The target is the regulatory protein RecX from Pseudomonadaceae.

Target sequence: MPDQILFKPGNPDDKPVKQQLLEAEARSWIRRGYRTTERLEALKALLREKKRPESNISTLVEEMRRQWLRRGEWLS

Starting antibody Fv, numbered sequentially along each chain: VH: EVQLVESGGGLVQPGGSLRLSCAASGFTFSNYLMNWVRQAPGKGLEWVSWIFLNGGRTYYADSVKGRFTISRDNAKNSLSLQMNSLRDEDTAVYYCARTDLEPPELGMDVWGQGTTVTVSS VL: DIQMTQSPSSVSASVGDRVTITCRASQGVVFWPAWYQQKPGKAPKFLIYAASKLKSGVPSRFSGSGSGTDFTLTISSLQPEDFATYYCLQDYDNGPTFGGGTKVEIK

The structures and binding effects described here, however plausible, are computed rather than measured.

## VH Y59V

VH Y59V ranks about level with the starting design, which remains the reference. Neither has a reliably placed complex, so contacts cannot explain why this CDR-H2 ring seems dispensable.

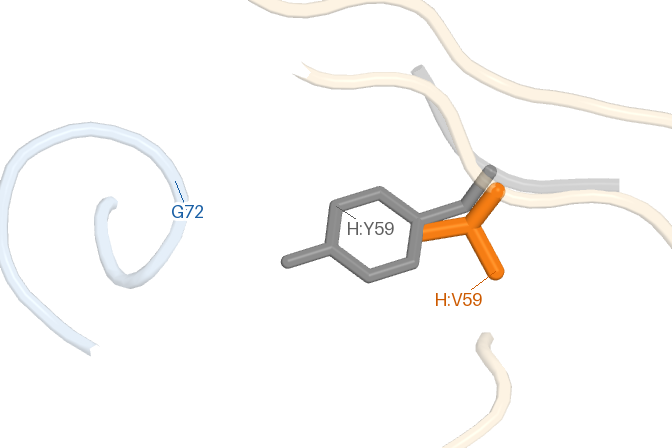
VH Y59V beside RecX Gly72, with the old side chain gray, the new one orange and the target blue. Throughout, dashed lines are the polar contacts of just the one model drawn; a bond that most other predictions lack is treated as absent in the text.

## VH F52D

The predicted effect of VH F52D is negative. The binding mode is still uncertain, so one can only suspect that a small charged group is a poor substitute for this CDR-H2 aromatic.

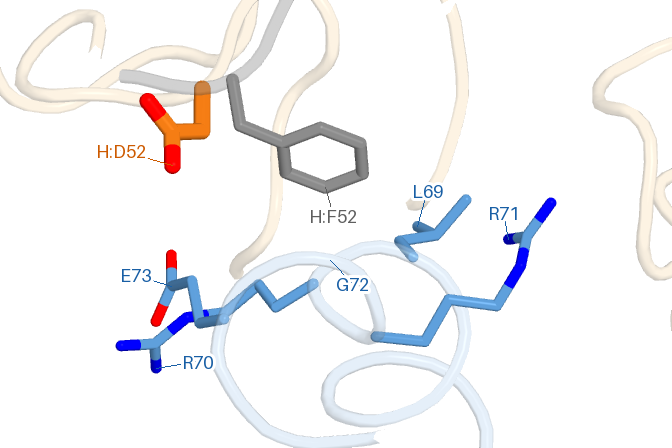
VH F52D with RecX Leu69 through Glu73.

## VH L101V

VH L101V leaves the ranking essentially unchanged. A defined pose does emerge, with the CDR-H3 valine against RecX Leu69 and Arg70, but the shorter side chain brings no clear advantage and leucine stays.

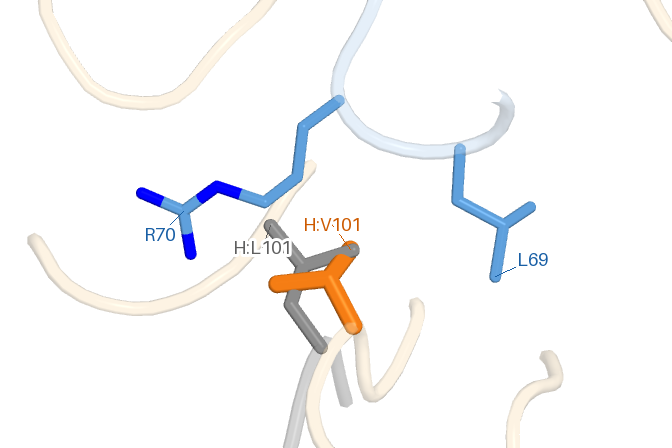
VH L101V with RecX Leu69 and Arg70.

## VH W50K

VH W50K is predicted to impair binding. A broad aromatic surface in CDR-H2 gives way to a flexible cation, but neither pose is dependable enough to assign a cause.

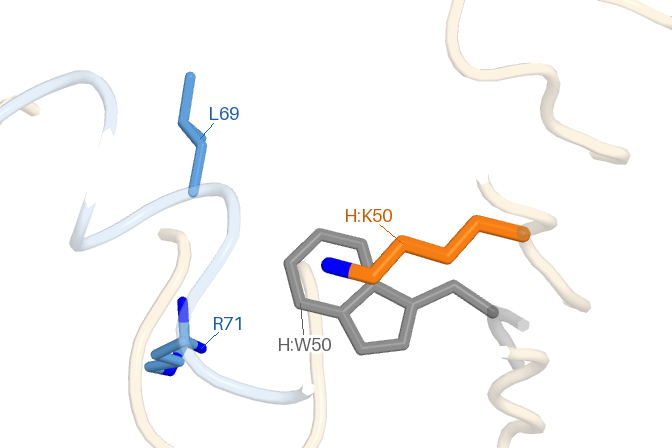
VH W50K with RecX Leu69 and Arg71.

## VH F52Y

VH F52Y ranks higher and becomes the reference. The previously uncertain complex is now defined: VH Tyr52 hydrogen-bonds to the backbone of RecX Leu69 and Gly72 and rests against Arg70 and Gly72. Since the replacement adds only a hydroxyl, that group probably anchors the ring to exposed main chain near the end of the target helix.

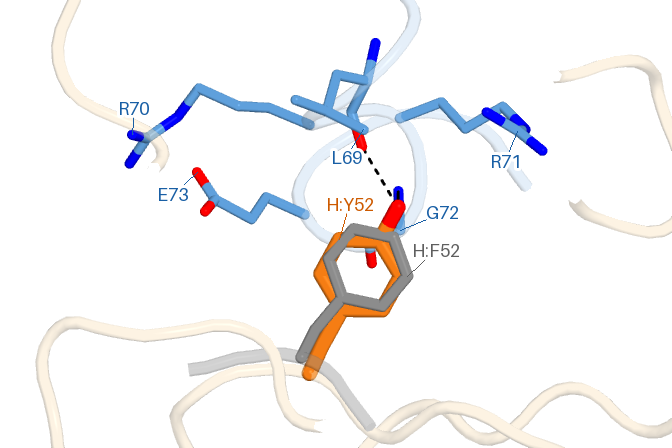
VH F52Y with RecX Leu69 through Glu73.

## VH R57S

The predicted effect of VH R57S is neutral, and arginine stays. In CDR-H2 it lies against RecX Gly72 and hydrogen-bonds to the Leu75 backbone. Serine keeps the Gly72 contact and bonds to that backbone instead, while the VH Leu101 main chain gains a bond to RecX Arg66. The exchanges appear to balance.

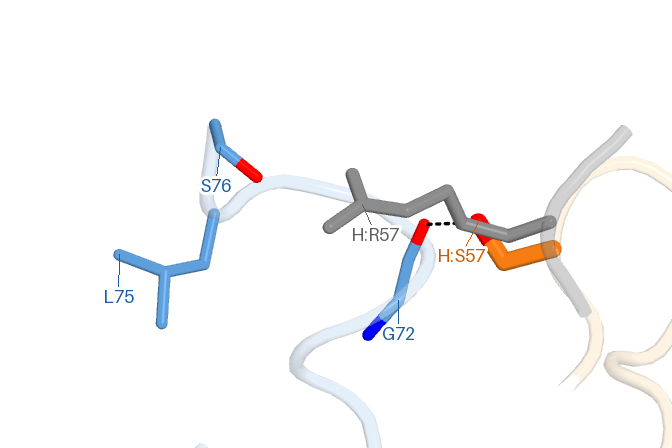
VH R57S with RecX Gly72, Leu75 and Ser76.

## VL A50Q

VL A50Q ranks far lower than the reference. The CDR-L2 alanine sits against RecX Arg65, whereas with glutamine the complex can no longer be placed reliably. There is probably little room for more than a methyl group.

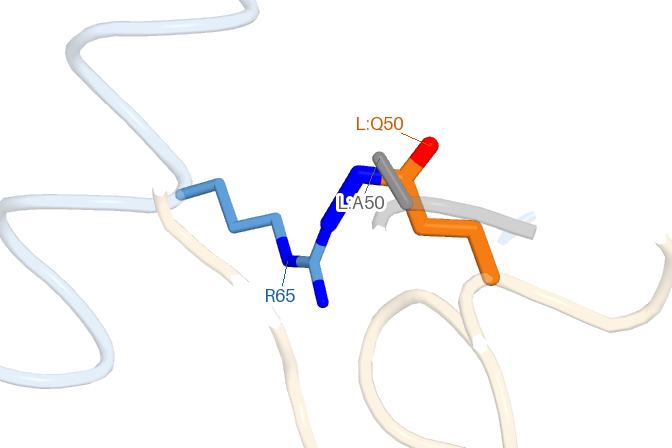
VL A50Q with RecX Arg65.

## VH P103S

VH P103S is predicted to improve binding greatly and is carried forward. Proline only leans on RecX Arg66, while serine makes a main-chain hydrogen bond to it. Nearby, the backbones of VH Leu101 and VH Pro104 gain bonds to RecX Arg66 and Arg65, respectively, and VH Leu33 takes over from VH Thr99 against RecX Leu69. Removing the proline ring likely lets CDR-H3 turn its carbonyls toward the arginines.

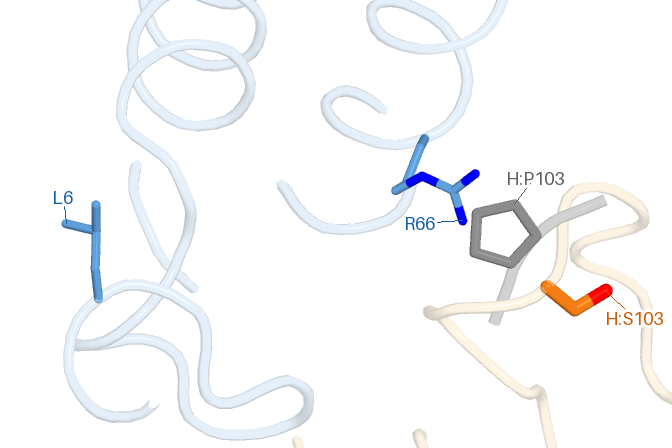
VH P103S with RecX Leu6 and Arg66.

## VH E102Q/VL Y92G

The variant VH E102Q/VL Y92G ranks higher, and both replacements enter the reference. VH Gln102 keeps the backbone bond to RecX Arg66 but gives up glutamate's salt bridge to Arg70. VL Gly92 keeps the backbone bond that tyrosine made to RecX Arg71, although VL Asp93 loses its own. VH Arg57 shifts its hydrogen bond from RecX Leu75 to Gly72. These contacts do not readily explain the gain, and neither replacement can be credited alone.

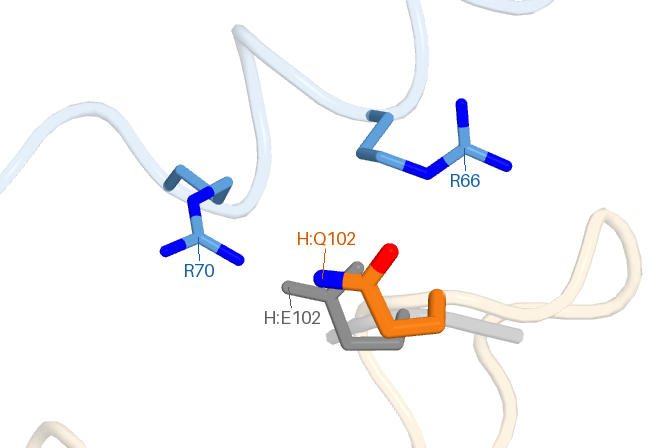
VH E102Q with RecX Arg66 and Arg70.

## VL V29I/G95E

VL V29I/G95E has a strongly negative predicted effect. Either residue at VL position 29 only grazes RecX Arg35 through Thr37. VL Gly95 brushes RecX Arg71, whereas glutamate finds no lasting partner, and VL Tyr49 comes away from RecX Arg65. Altered loop conformation may be responsible, but the two replacements cannot be separated.

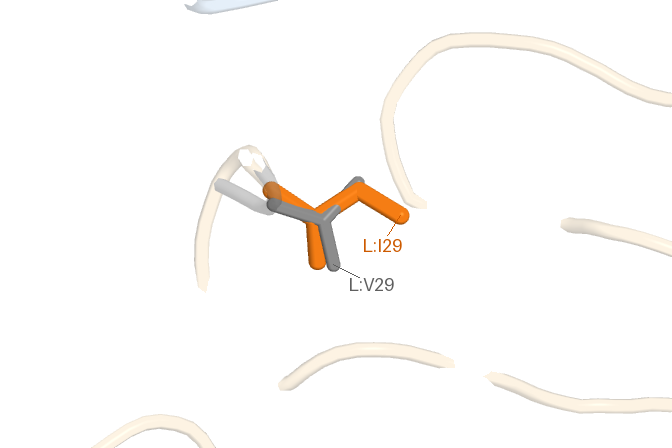
VL V29I, with no target residue near enough to draw.

## VH Y52K/L53I

With VH Y52K/L53I, the design ranks much lower and loses its defined pose. In the reference, VH Tyr52 bonds to the target backbone and covers RecX Arg70, Gly72 and Glu73, while VH Leu53 scarcely reaches Glu73. Losing the ring is the likelier cause, consistent with VH F52D, though this pair does not isolate it.

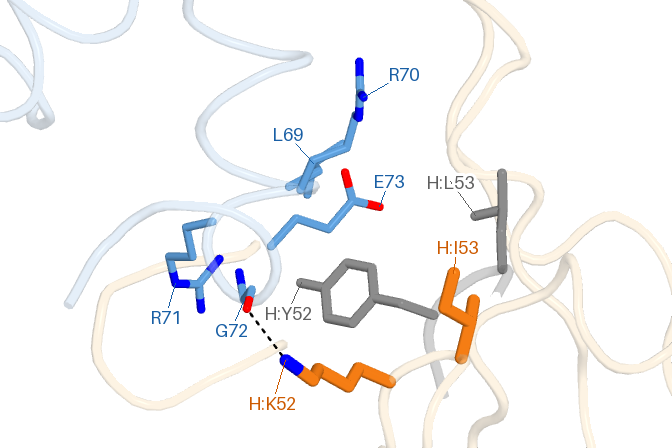
VH Y52K/L53I with RecX Leu69 through Glu73.

## VH L33R/E105D

VH L33R/E105D is predicted to impair binding severely. In CDR-H1, leucine's nonpolar contact with RecX Leu69 becomes a hydrogen bond to its backbone, but the new arginine lies close to RecX Arg71. VH Asp105 preserves the main-chain bond to RecX Arg65. Elsewhere, VH Trp50 leaves RecX Leu69, and VH Leu101 and VH Ser103 lose their bonds to RecX Arg66. Charge repulsion is plausible, although the shorter CDR-H3 acid may contribute.

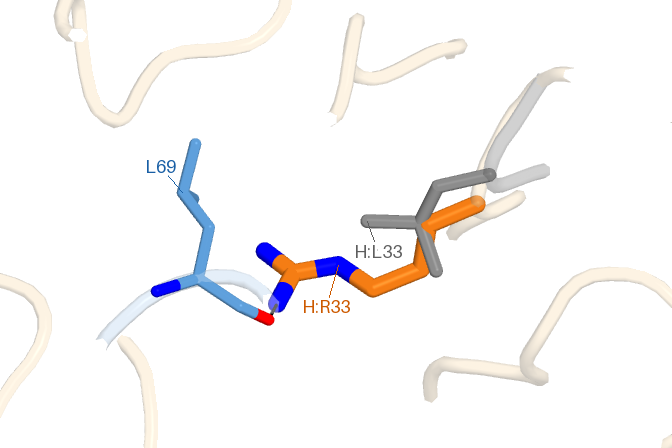
VH L33R with RecX Leu69.

## VL G92M

VL G92M ranks far lower. Glycine's backbone bond to RecX Arg71 disappears, and methionine only skims Trp68. VH Trp50 also loses RecX Arg71, while VH Arg57 and VH Leu101 switch hydrogen-bond partners. Tyrosine supported the Arg71 bond earlier, so the trouble seems to be a disturbed arginine site rather than bulk alone.

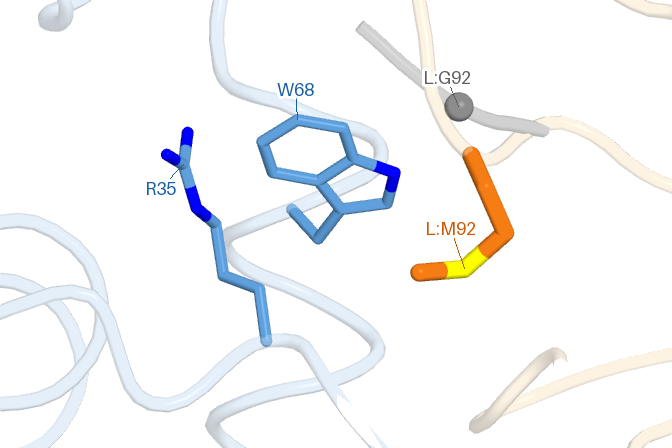
VL G92M with RecX Arg35 and Trp68.

## VL F31D

For VL F31D, the predicted effect is strongly negative. The CDR-L1 phenylalanine nestles among RecX Arg35, Leu40, Met64, Arg65 and Trp68, and pairs its backbone with that of Arg35. Aspartate contacts just Arg65 and Leu69, forming a salt bridge with the former. VL Gly28 and VL Val30 gain main-chain bonds, but VH Leu101 and VH Ser103 lose theirs to RecX Arg66. The new polar contacts apparently cannot repay the loss of a ring in this largely hydrophobic patch.

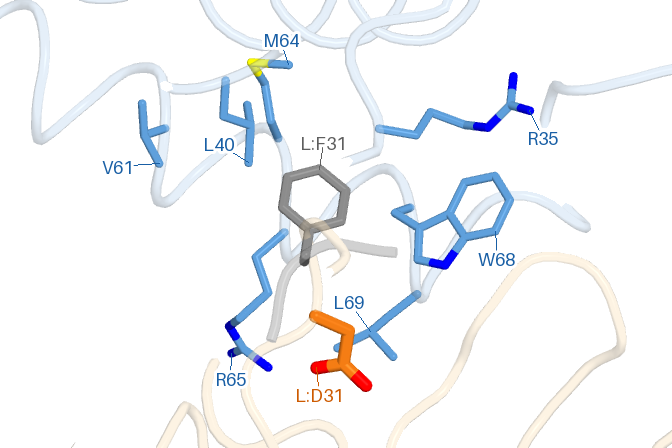
VL F31D with RecX residues including Arg35, Leu40, Met64, Arg65 and Trp68.

## VL D93P

VL D93P makes no appreciable difference to the ranking and is not kept. A salt bridge to RecX Arg35 is traded for proline packing against Trp68, suggesting that this CDR-L3 charge is replaceable.

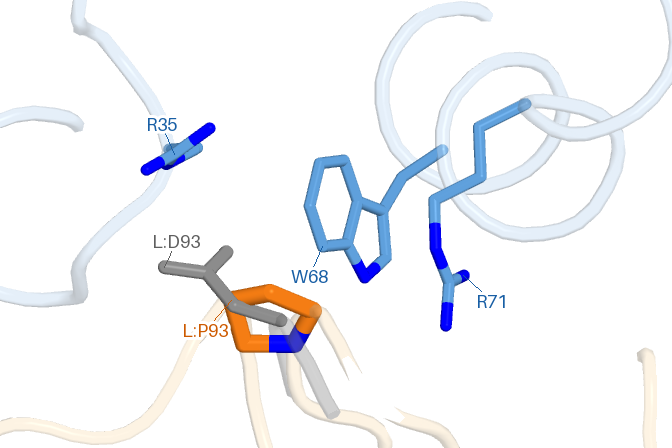
VL D93P with RecX Arg35, Trp68 and Arg71.

## VH L106D

VH L106D is predicted to leave binding about the same, so the reference stands. Leucine lies across RecX Arg65, Arg66 and Leu69. Aspartate retains the Leu69 contact and forms a salt bridge with Arg65, as several other VH contacts rearrange. Here, charge pairing may offset the lost packing.

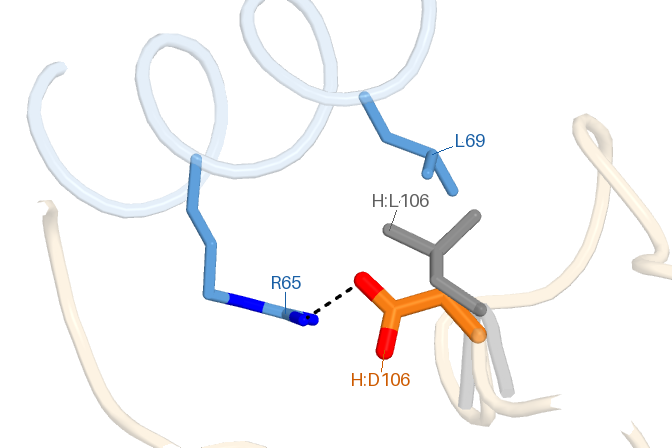
VH L106D with RecX Arg65 and Leu69, the old binder superposed on the new pose.

## VL D91L

VL D91L ranks lower. The CDR-L3 aspartate forms a salt bridge with RecX Arg71 and a main-chain bond to Trp68; leucine exchanges both for contact with Leu69. VH Leu33 and VH Trp50 also lose their packing against RecX Leu69 and Arg71, respectively. The acid probably helps hold Arg71 between the two variable domains.

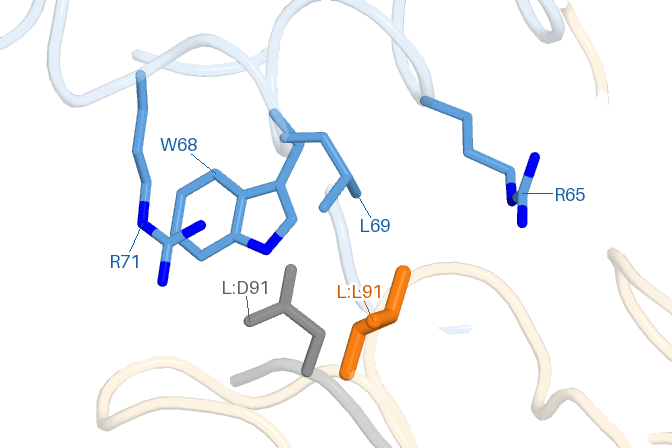
VL D91L with RecX Arg65, Trp68, Leu69 and Arg71.

## The final design and what RecX favors

The best design combines VH F52Y/E102Q/P103S with VL Y92G. It ranks far above the start and has a confidently predicted interface.

Final sequence: VH: EVQLVESGGGLVQPGGSLRLSCAASGFTFSNYLMNWVRQAPGKGLEWVSWIYLNGGRTYYADSVKGRFTISRDNAKNSLSLQMNSLRDEDTAVYYCARTDLQSPELGMDVWGQGTTVTVSS VL: DIQMTQSPSSVSASVGDRVTITCRASQGVVFWPAWYQQKPGKAPKFLIYAASKLKSGVPSRFSGSGSGTDFTLTISSLQPEDFATYYCLQDGDNGPTFGGGTKVEIK

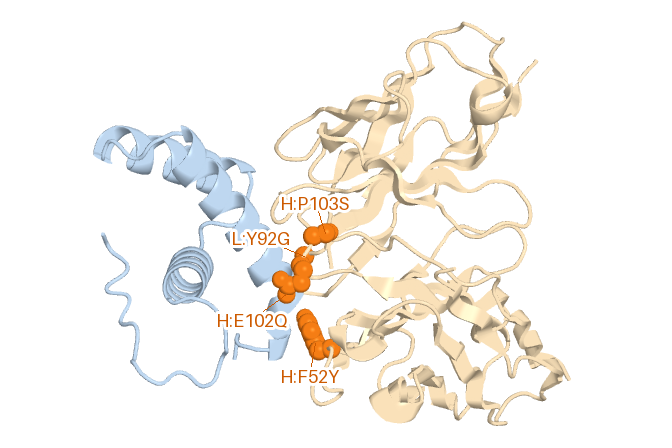
The whole complex, with RecX pale blue, the Fv pale orange and side chains that differ from the start as orange spheres.

The predictions favor a binder that grips the arginine-rich RecX helix from Met64 to Glu73 with aromatic rings and main-chain hydrogen bonds. Phenylalanine suits VL position 31, against the patch around RecX Leu40, Met64 and Trp68. Tyrosine suits VH position 52, where it can both pack and bond to the target backbone. CDR-H3 does better with serine than proline at VH position 103, presenting its backbone to RecX Arg65 and Arg66.

Around RecX Leu69 and Arg71, the favored arrangement is nonpolar packing from VH Leu33 and VH Trp50, an acid at VL position 91, and a residue at VL position 92 that preserves the backbone bond. VL position 50 appears best kept small. VH positions 57, 59, 101 and 106 and VL position 93 tolerate the replacements tried.

The predictions argue against placing positive charge near RecX Arg71, disturbing the CDR-L3 contacts with it, or trading an anchoring ring for a charged side chain, even one that gains a salt bridge.